The target was the ribonuclease P protein component from Paracoccaceae: MSRIDKKHSQACLGTIKKRSDFLKAARGRRFAAPTLLLQARHRGDGESQEEIRLGLTCSRKIGGAVVRNRAKRRLRAAAFEILPLQGRIGWDYVLVGRAQATVEQPFPNLIRDLESALARIHGNAAGG

The starting design was a 64-residue minibinder: PKDNSPEFKAAMDRFFDKYSNSSSVSVYEFFRALGALIDSLSDKQAGYVYKNYFDADWDPKDDQ

The predicted pose of the binder on its target:
């Protein structure tokens, strides 16, 4: 009776669509890592609490559009691997790229940094 | 409120120019300064900064 079907932990990430919601995350919790800045907030009482939402951004002054789009693609890939497993339902997460580091560092470094940032934002020590 | 004043725009240009050509500014220094900046701005000023100094993936149809 207590057998739980194997569920794929592939929660679909929602998308933060409004600039005002990006700003709310920016004013929430934050953690800076070598390849990214993570901004996070718990959504308020008048908002849906049923999904994890992702936003991506990169500073325009750090690089041209091609470089910024590559940074965002790399951040999206890292988020799709990590947030369904380590993000919290009802939270918004914005990943902020720094074009040089976000584009040039090996992809495992983006993964490491996102995991560390999530652990710090949610009060957990980074696991060894 | 003067969200688009020449003084505000010039200050934002100076802030972001500081990090565009400097290899000596650490990732932590930039992101800490950015957080403090966003915390100091009105919602309209912060919106201007995100629109003009960041390339975000919000939906253009919902960003009005």
């Amino acid at each position: 009776m207590s057998r739980i079907d194997k569920k794929h932990s592939q929660a679909c990430l929602g998308t933060i669509k409004k600039r005002s919601d990006f700003l709310k995350a920016a004013r929430g919790r934050r953690f800076a890592a070598p390849t990214l800045l993570l901004q996070a907030r718990h959504r308020g009482d008048g908002e849906s609490q049923e999904e994890i939402r992702l936003g991506l951004t990169c500073s325009r002054k750090i690089g041209g559009a091609v470089v910024r789009n590559r940074a965002k693609r790399r951040l999206r890939a890292a988020a799709f691997e990590i947030l369904p497993l380590q993000g919290r339902i009802g939270w918004d997460y914005v990943l902020v790229g720094r074009a040089q580091a976000t584009v040039e560092q090996p992809f495992p470094n983006l993964i490491r940094d996102l995991e560390s940032a999530l652990a710090r934002i949610h009060g957990n020590a980074a696991g060894g | 409120p003067k969200d688009n004043s020449p003084e505000f725009k010039a200050a934002m240009d100076r802030f972001f120019d500081k990090y565009s050509n400097s290899s000596s500014v650490s990732v932590y220094e930039f992101f800490r300064a950015l957080g403090a900046l966003i915390d100091s701005l009105s919602d309209k000023q912060a919106g201007y900064v995100y629109k003009n100094y960041f390339d975000a993936d919000w939906d253009p149809k919902d960003d009005q």

The site was rich in basic residues. Binder helices 2 and 3 covered target Leu23, Ala26, Ala32, Leu36 and Leu37, while binder Asp39 and Asp43 formed salt bridges with target Arg30 and Arg27, respectively. A short binder strand paired with the target strand around Cys58, and the acidic tail reached target Lys17, Lys18 and Arg19. All structures and binding outcomes described here were computed, not measured.

The first design, W58H, was predicted to bind about as well as the start, which remained the best design so far. In the binder's tail, Trp58 had rested against target Arg19 and Phe22, whereas the smaller histidine lay against target Lys17. Binder Tyr50 and Lys51 gained contact with target Arg19, perhaps compensating.

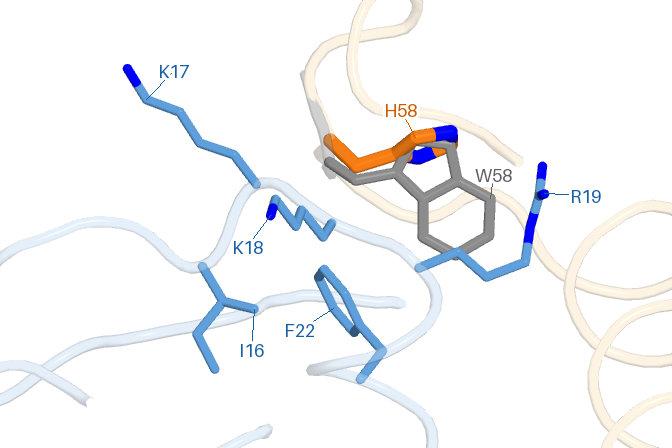
W58H near target Lys17, Arg19 and Phe22, with the old side chain gray, the new one orange and target residues blue. These views use one predicted model apiece and draw its polar contacts as dashes; only those that persist from model to model count as bonds in the text.

Modeling suggested that, upon W58G, the binder lost much of its affinity. Glycine has no side chain to lay against target Arg19 and Phe22, and it may also have made the tail too flexible. The variant could not be placed reliably on the target, so the cause remained uncertain.

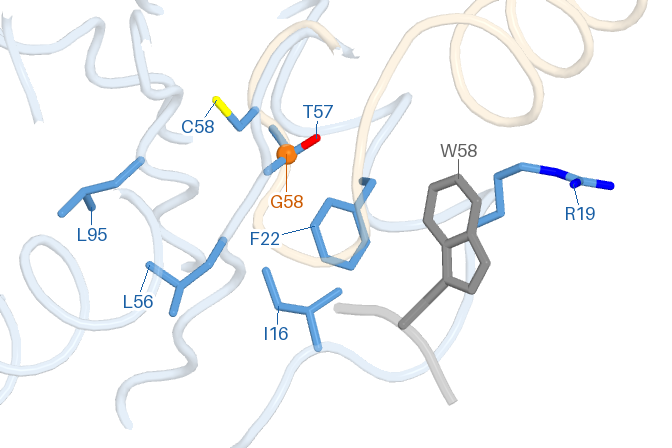
W58G laid onto the earlier design's pose, near target Arg19, Phe22 and Leu56.

With D55M+W58E, recognition of the target was expected to continue essentially unaltered. In the binder strand, Met55 gave up salt bridges to target Arg68 and Lys72 and backbone pairing with target Cys58, while binder Glu58 found no stable partner. The contacts did not explain why such losses were tolerated, but the result suggested that lost packing alone could not account for the glycine penalty.

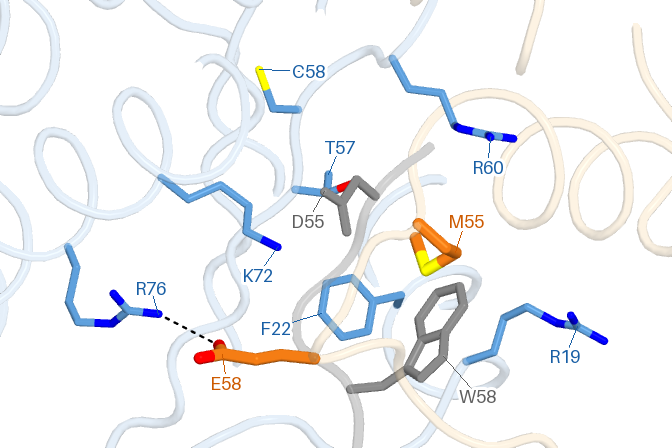
D55M+W58E near target Arg19, Phe22, Cys58 and Lys72.

In silico, G47A+W58F left affinity about the same. Alanine in binder helix 3 reached target Arg19, which glycine had only grazed, and phenylalanine preserved the aromatic contacts with target Arg19 and Phe22.

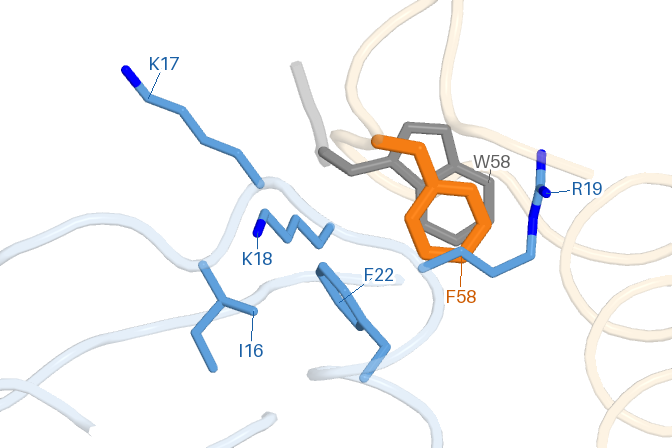
W58F beside target Arg19 and Phe22.

For G47V+W58F, predicted binding also persisted roughly unchanged. The larger valine likewise met target Arg19, as did binder Lys51, and phenylalanine again stood in for tryptophan. Neither pair offered an advantage, so the start remained the best design so far.

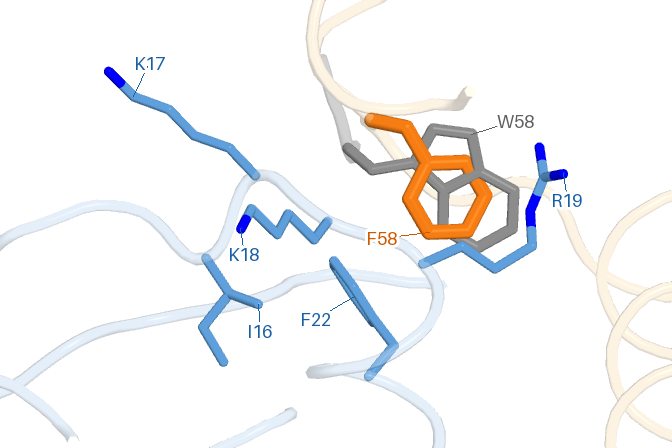
W58F with target Lys17, Lys18, Arg19 and Phe22.

With V27A+F54M, the modeled interaction benefited, and both substitutions were carried forward. Ala27 in binder helix 2 still touched target Arg98. In the binder strand, Met54 kept phenylalanine's contacts with target Cys58 and Ser59 and added a backbone hydrogen bond to target Arg60, while binder Ala56 gained one to target Thr57. Flexible methionine may have let the strands fit more closely, although neither substitution was tested alone.

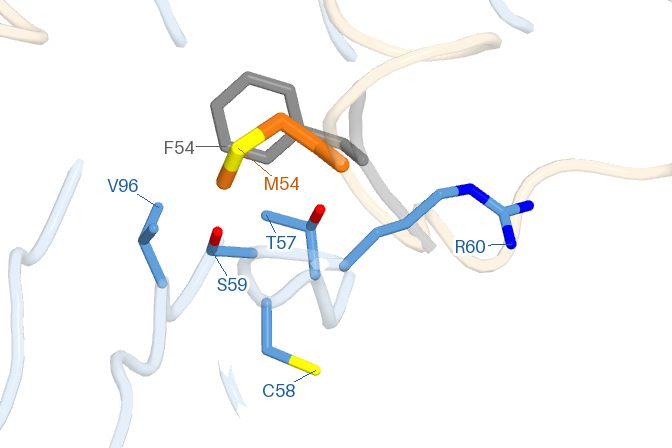
F54M beside target Thr57, Cys58, Ser59 and Arg60.

The D57Y variant was computed to be about as good a binder as the best design so far, and was not kept. Just beyond the binder strand, Asp57 had paired with the backbone of target Leu56 and formed salt bridges with target Lys72 and Arg76. Tyrosine made only glancing contacts, but new packing elsewhere against target Arg19 and Arg27 may have offset the loss.

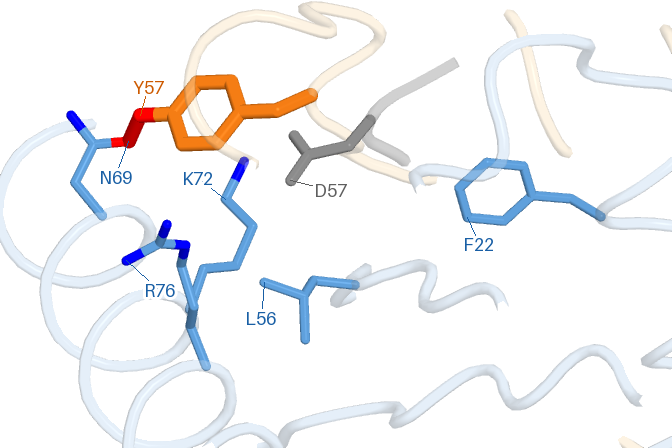
D57Y near target Leu56, Lys72 and Arg76.

Upon Y28L, the binder gained predicted affinity, and this became the best design so far. Leucine in helix 2 lay against target Ala32 and Ala33, just as tyrosine had. The unchanged partners left the gain unexplained, though a compact aliphatic side chain might suit this small nonpolar patch better than a phenol ring.

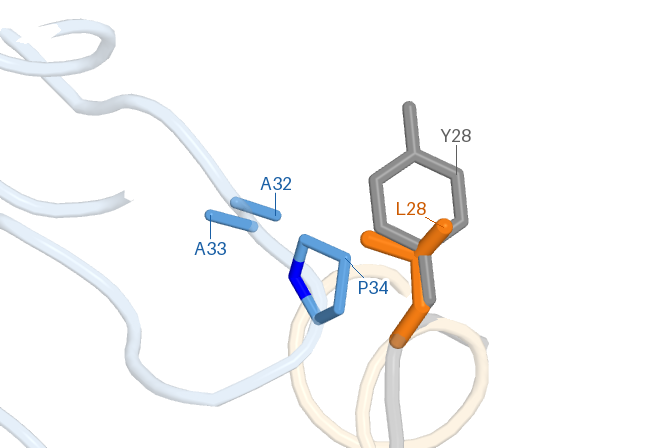
Y28L beside target Ala32, Ala33 and Pro34.

With Q64E, recognition was predicted to continue much as before. The binder's C-terminal residue only brushed target Arg19, whether as glutamine or glutamate. The added charge produced no salt bridge, and glutamine was retained.

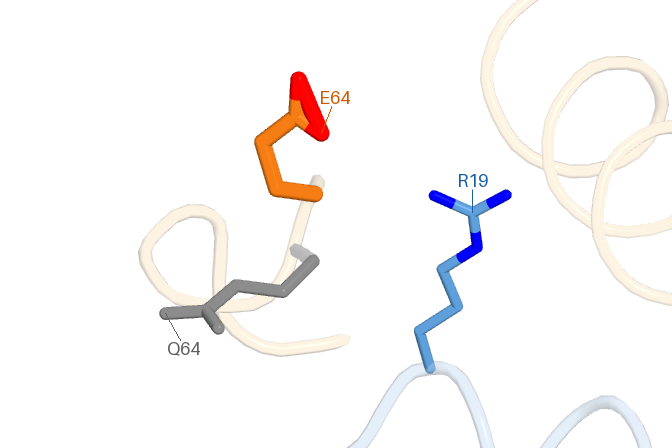
Q64E near target Arg19.

In silico, S42T had little effect on affinity and was not adopted. In the loop between binder helices 2 and 3, serine and threonine both made a backbone hydrogen bond to target Arg27, an interaction apparently indifferent to the extra methyl group.

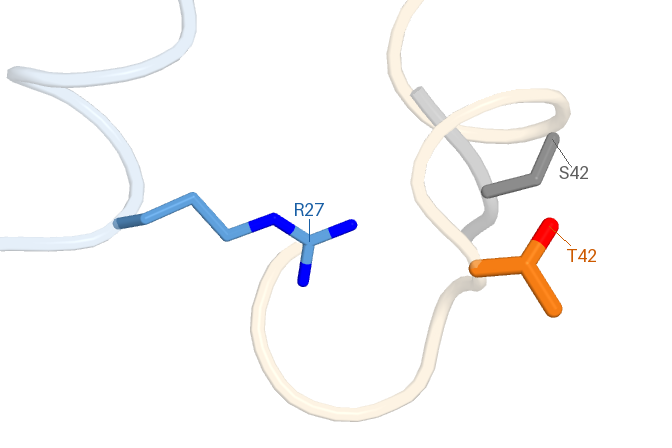
S42T beside target Arg27.

For A46L, predicted binding improved, and the substitution was carried forward. Ala46 in binder helix 3 had scarcely reached target Leu23 and Arg27, whereas leucine nestled against both. It probably filled space beside the target leucine and the aliphatic stem of the arginine. Neighboring binder Gly47 also gained a backbone hydrogen bond to target Arg19.

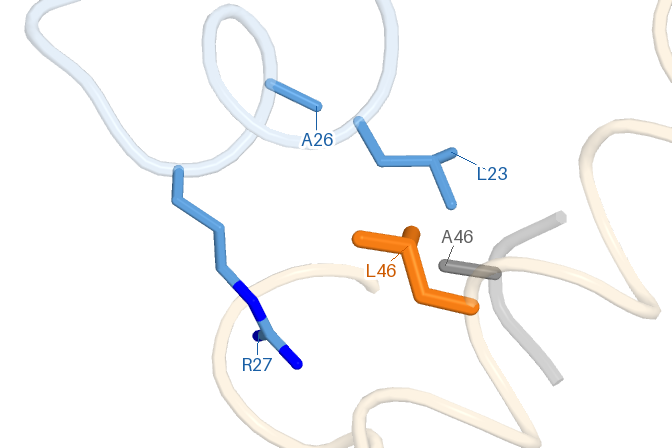
A46L beside target Leu23, Ala26 and Arg27.

With Y50R+D63A, the modeled interaction suffered. Tyr50 in binder helix 3 had covered target Leu23 and Ala26 and hydrogen-bonded to target Gln39; arginine instead leaned on target Phe22. In the binder's tail, Ala63 lost the salt bridge to target Arg19. Both substitutions made the binder more positive, plausibly a disadvantage at a basic site, but their effects were not separated.

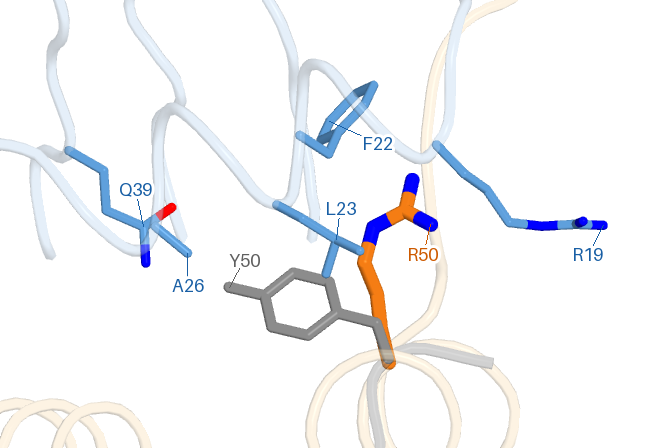
Y50R among target Phe22, Leu23, Ala26 and Gln39.

The N21Q variant was predicted to bind about as well as the best design so far. In binder helix 1, asparagine had skimmed target Lys61 and Ile62, and the longer glutamine settled against the latter. Binder Met54 meanwhile lost contact with target Cys58, and the design was not kept.

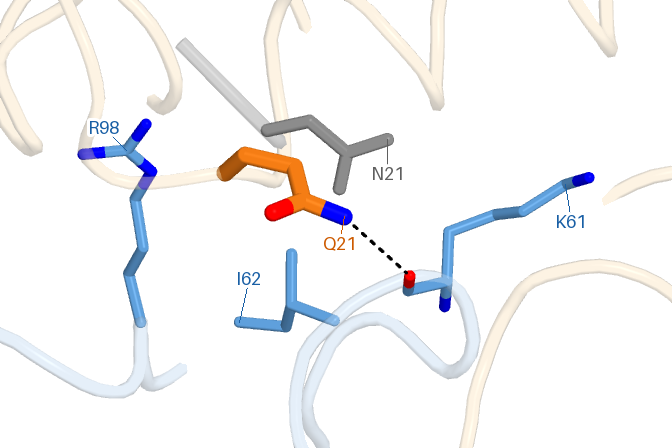
N21Q near target Lys61, Ile62 and Arg98.

Modeling suggested that, upon A56L+D63L, the binder roughly retained its affinity. Binder Leu56 extended the strand's packing from target Phe22 to target Arg19 and Thr57, but lost the backbone hydrogen bond to the latter. Binder Leu63 gave up the salt bridge to target Arg19. Added packing may have balanced the lost polar contacts, and neither substitution was carried forward.

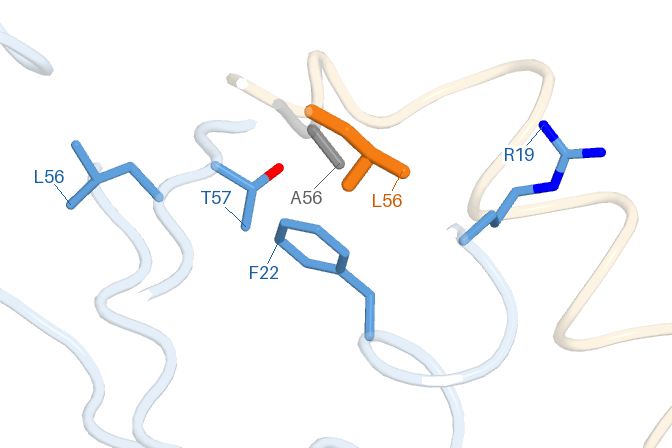
A56L beside target Arg19, Phe22 and Thr57.

With F31L, recognition of the target was expected to deteriorate. Phe31 in binder helix 2 had spanned target Ala32, Thr35, Leu36, Leu37, Val96, Gly97 and Arg98; of these, leucine reached only Leu36 and Leu37. The broad aromatic ring apparently covered this largely nonpolar surface in a way the smaller, branched side chain could not.

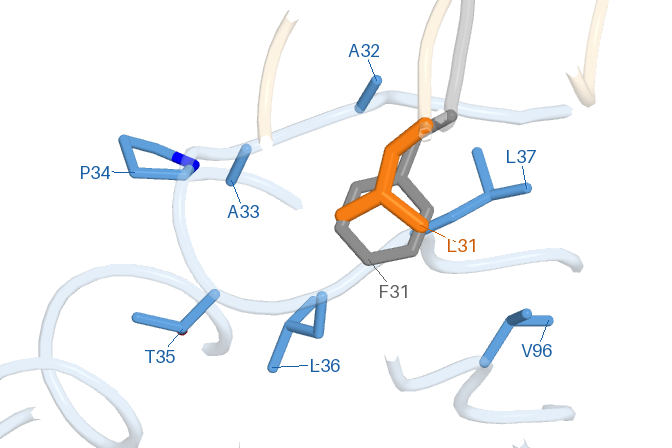
F31L among target Ala32, Thr35, Leu36, Leu37 and Val96.

In silico, D55Q left affinity about level and was not adopted. Glutamine in the binder strand kept the backbone pairing with target Cys58 and traded salt bridges to target Arg68 and Lys72 for a hydrogen bond to that arginine. Together with the earlier methionine variant, this suggested that the charge here was dispensable.

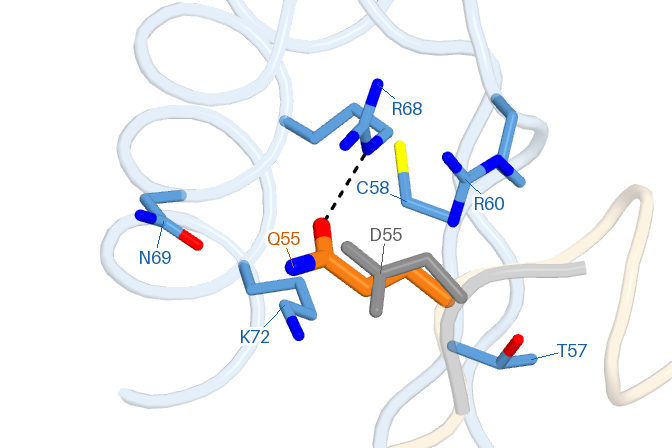
D55Q near target Cys58, Arg68 and Lys72.

For L28P+I38L, both in binder helix 2, predicted binding deteriorated. Proline touched target Pro34 instead of Ala32 and Ala33. Binder Leu38 kept the backbone hydrogen bond to target Arg27 but lost isoleucine's contact with target Ala26. Either substitution could have altered how the helix sat on the target.

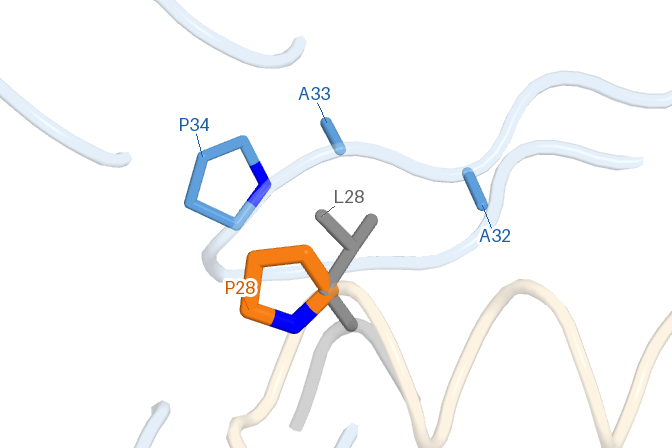
L28P beside target Ala32, Ala33 and Pro34.

With I38Y+L41F, the modeled interaction suffered greatly. Tyr38 in binder helix 2 still touched target Ala26 but lost the backbone hydrogen bond to target Arg27, while Phe41 in the following binder loop kept its own. Contacts with target Arg98 also shifted. These modest changes did not explain so large a penalty, though the bulky rings may have disturbed the binder's own packing.

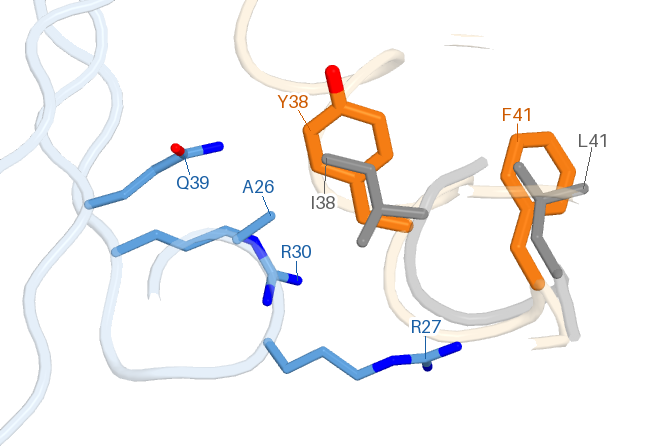
I38Y+L41F near target Ala26, Arg27, Arg30 and Gln39.

The best design overall carried V27A+Y28L+A46L+F54M and was predicted to bind far better than the start: PKDNSPEFKAAMDRFFDKYSNSSSVSALEFFRALGALIDSLSDKQLGYVYKNYMDADWDPKDDQ

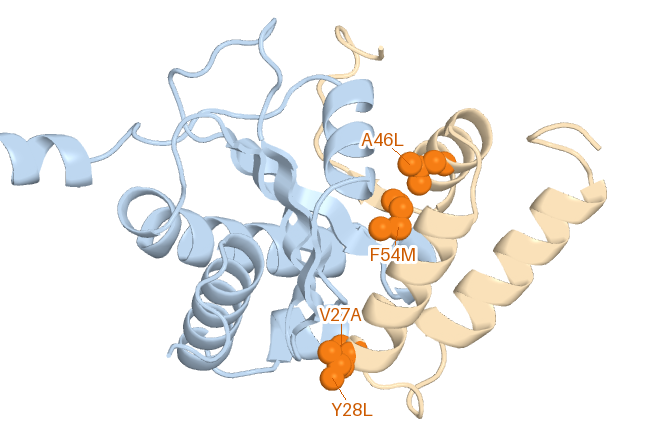
The final complex, with the target pale blue, the binder pale orange and side chains that differ from the start as orange spheres.

For this target, the predictions favored well-fitted nonpolar side chains on binder helices 2 and 3: leucine at 28 against target Ala32 and Ala33, phenylalanine at 31 across the surface around target Leu36 and Leu37, and leucine at 46 against target Leu23 and Arg27. Binder Met54, favored together with Ala27, lay in a strand that paired with the target's backbone. Binder Ile38 and Tyr50 covered target Ala26, and aspartates met the surrounding basic residues.

The charges at binder positions 55, 57 and 63 could each be given up without a clear predicted cost in the designs tested, and position 58 accepted several side chains. The predictions argued against glycine at binder position 58 and leucine at 31. They also disfavored Y50R+D63A, L28P+I38L and especially the added aromatic bulk of I38Y+L41F, each judged only as a pair.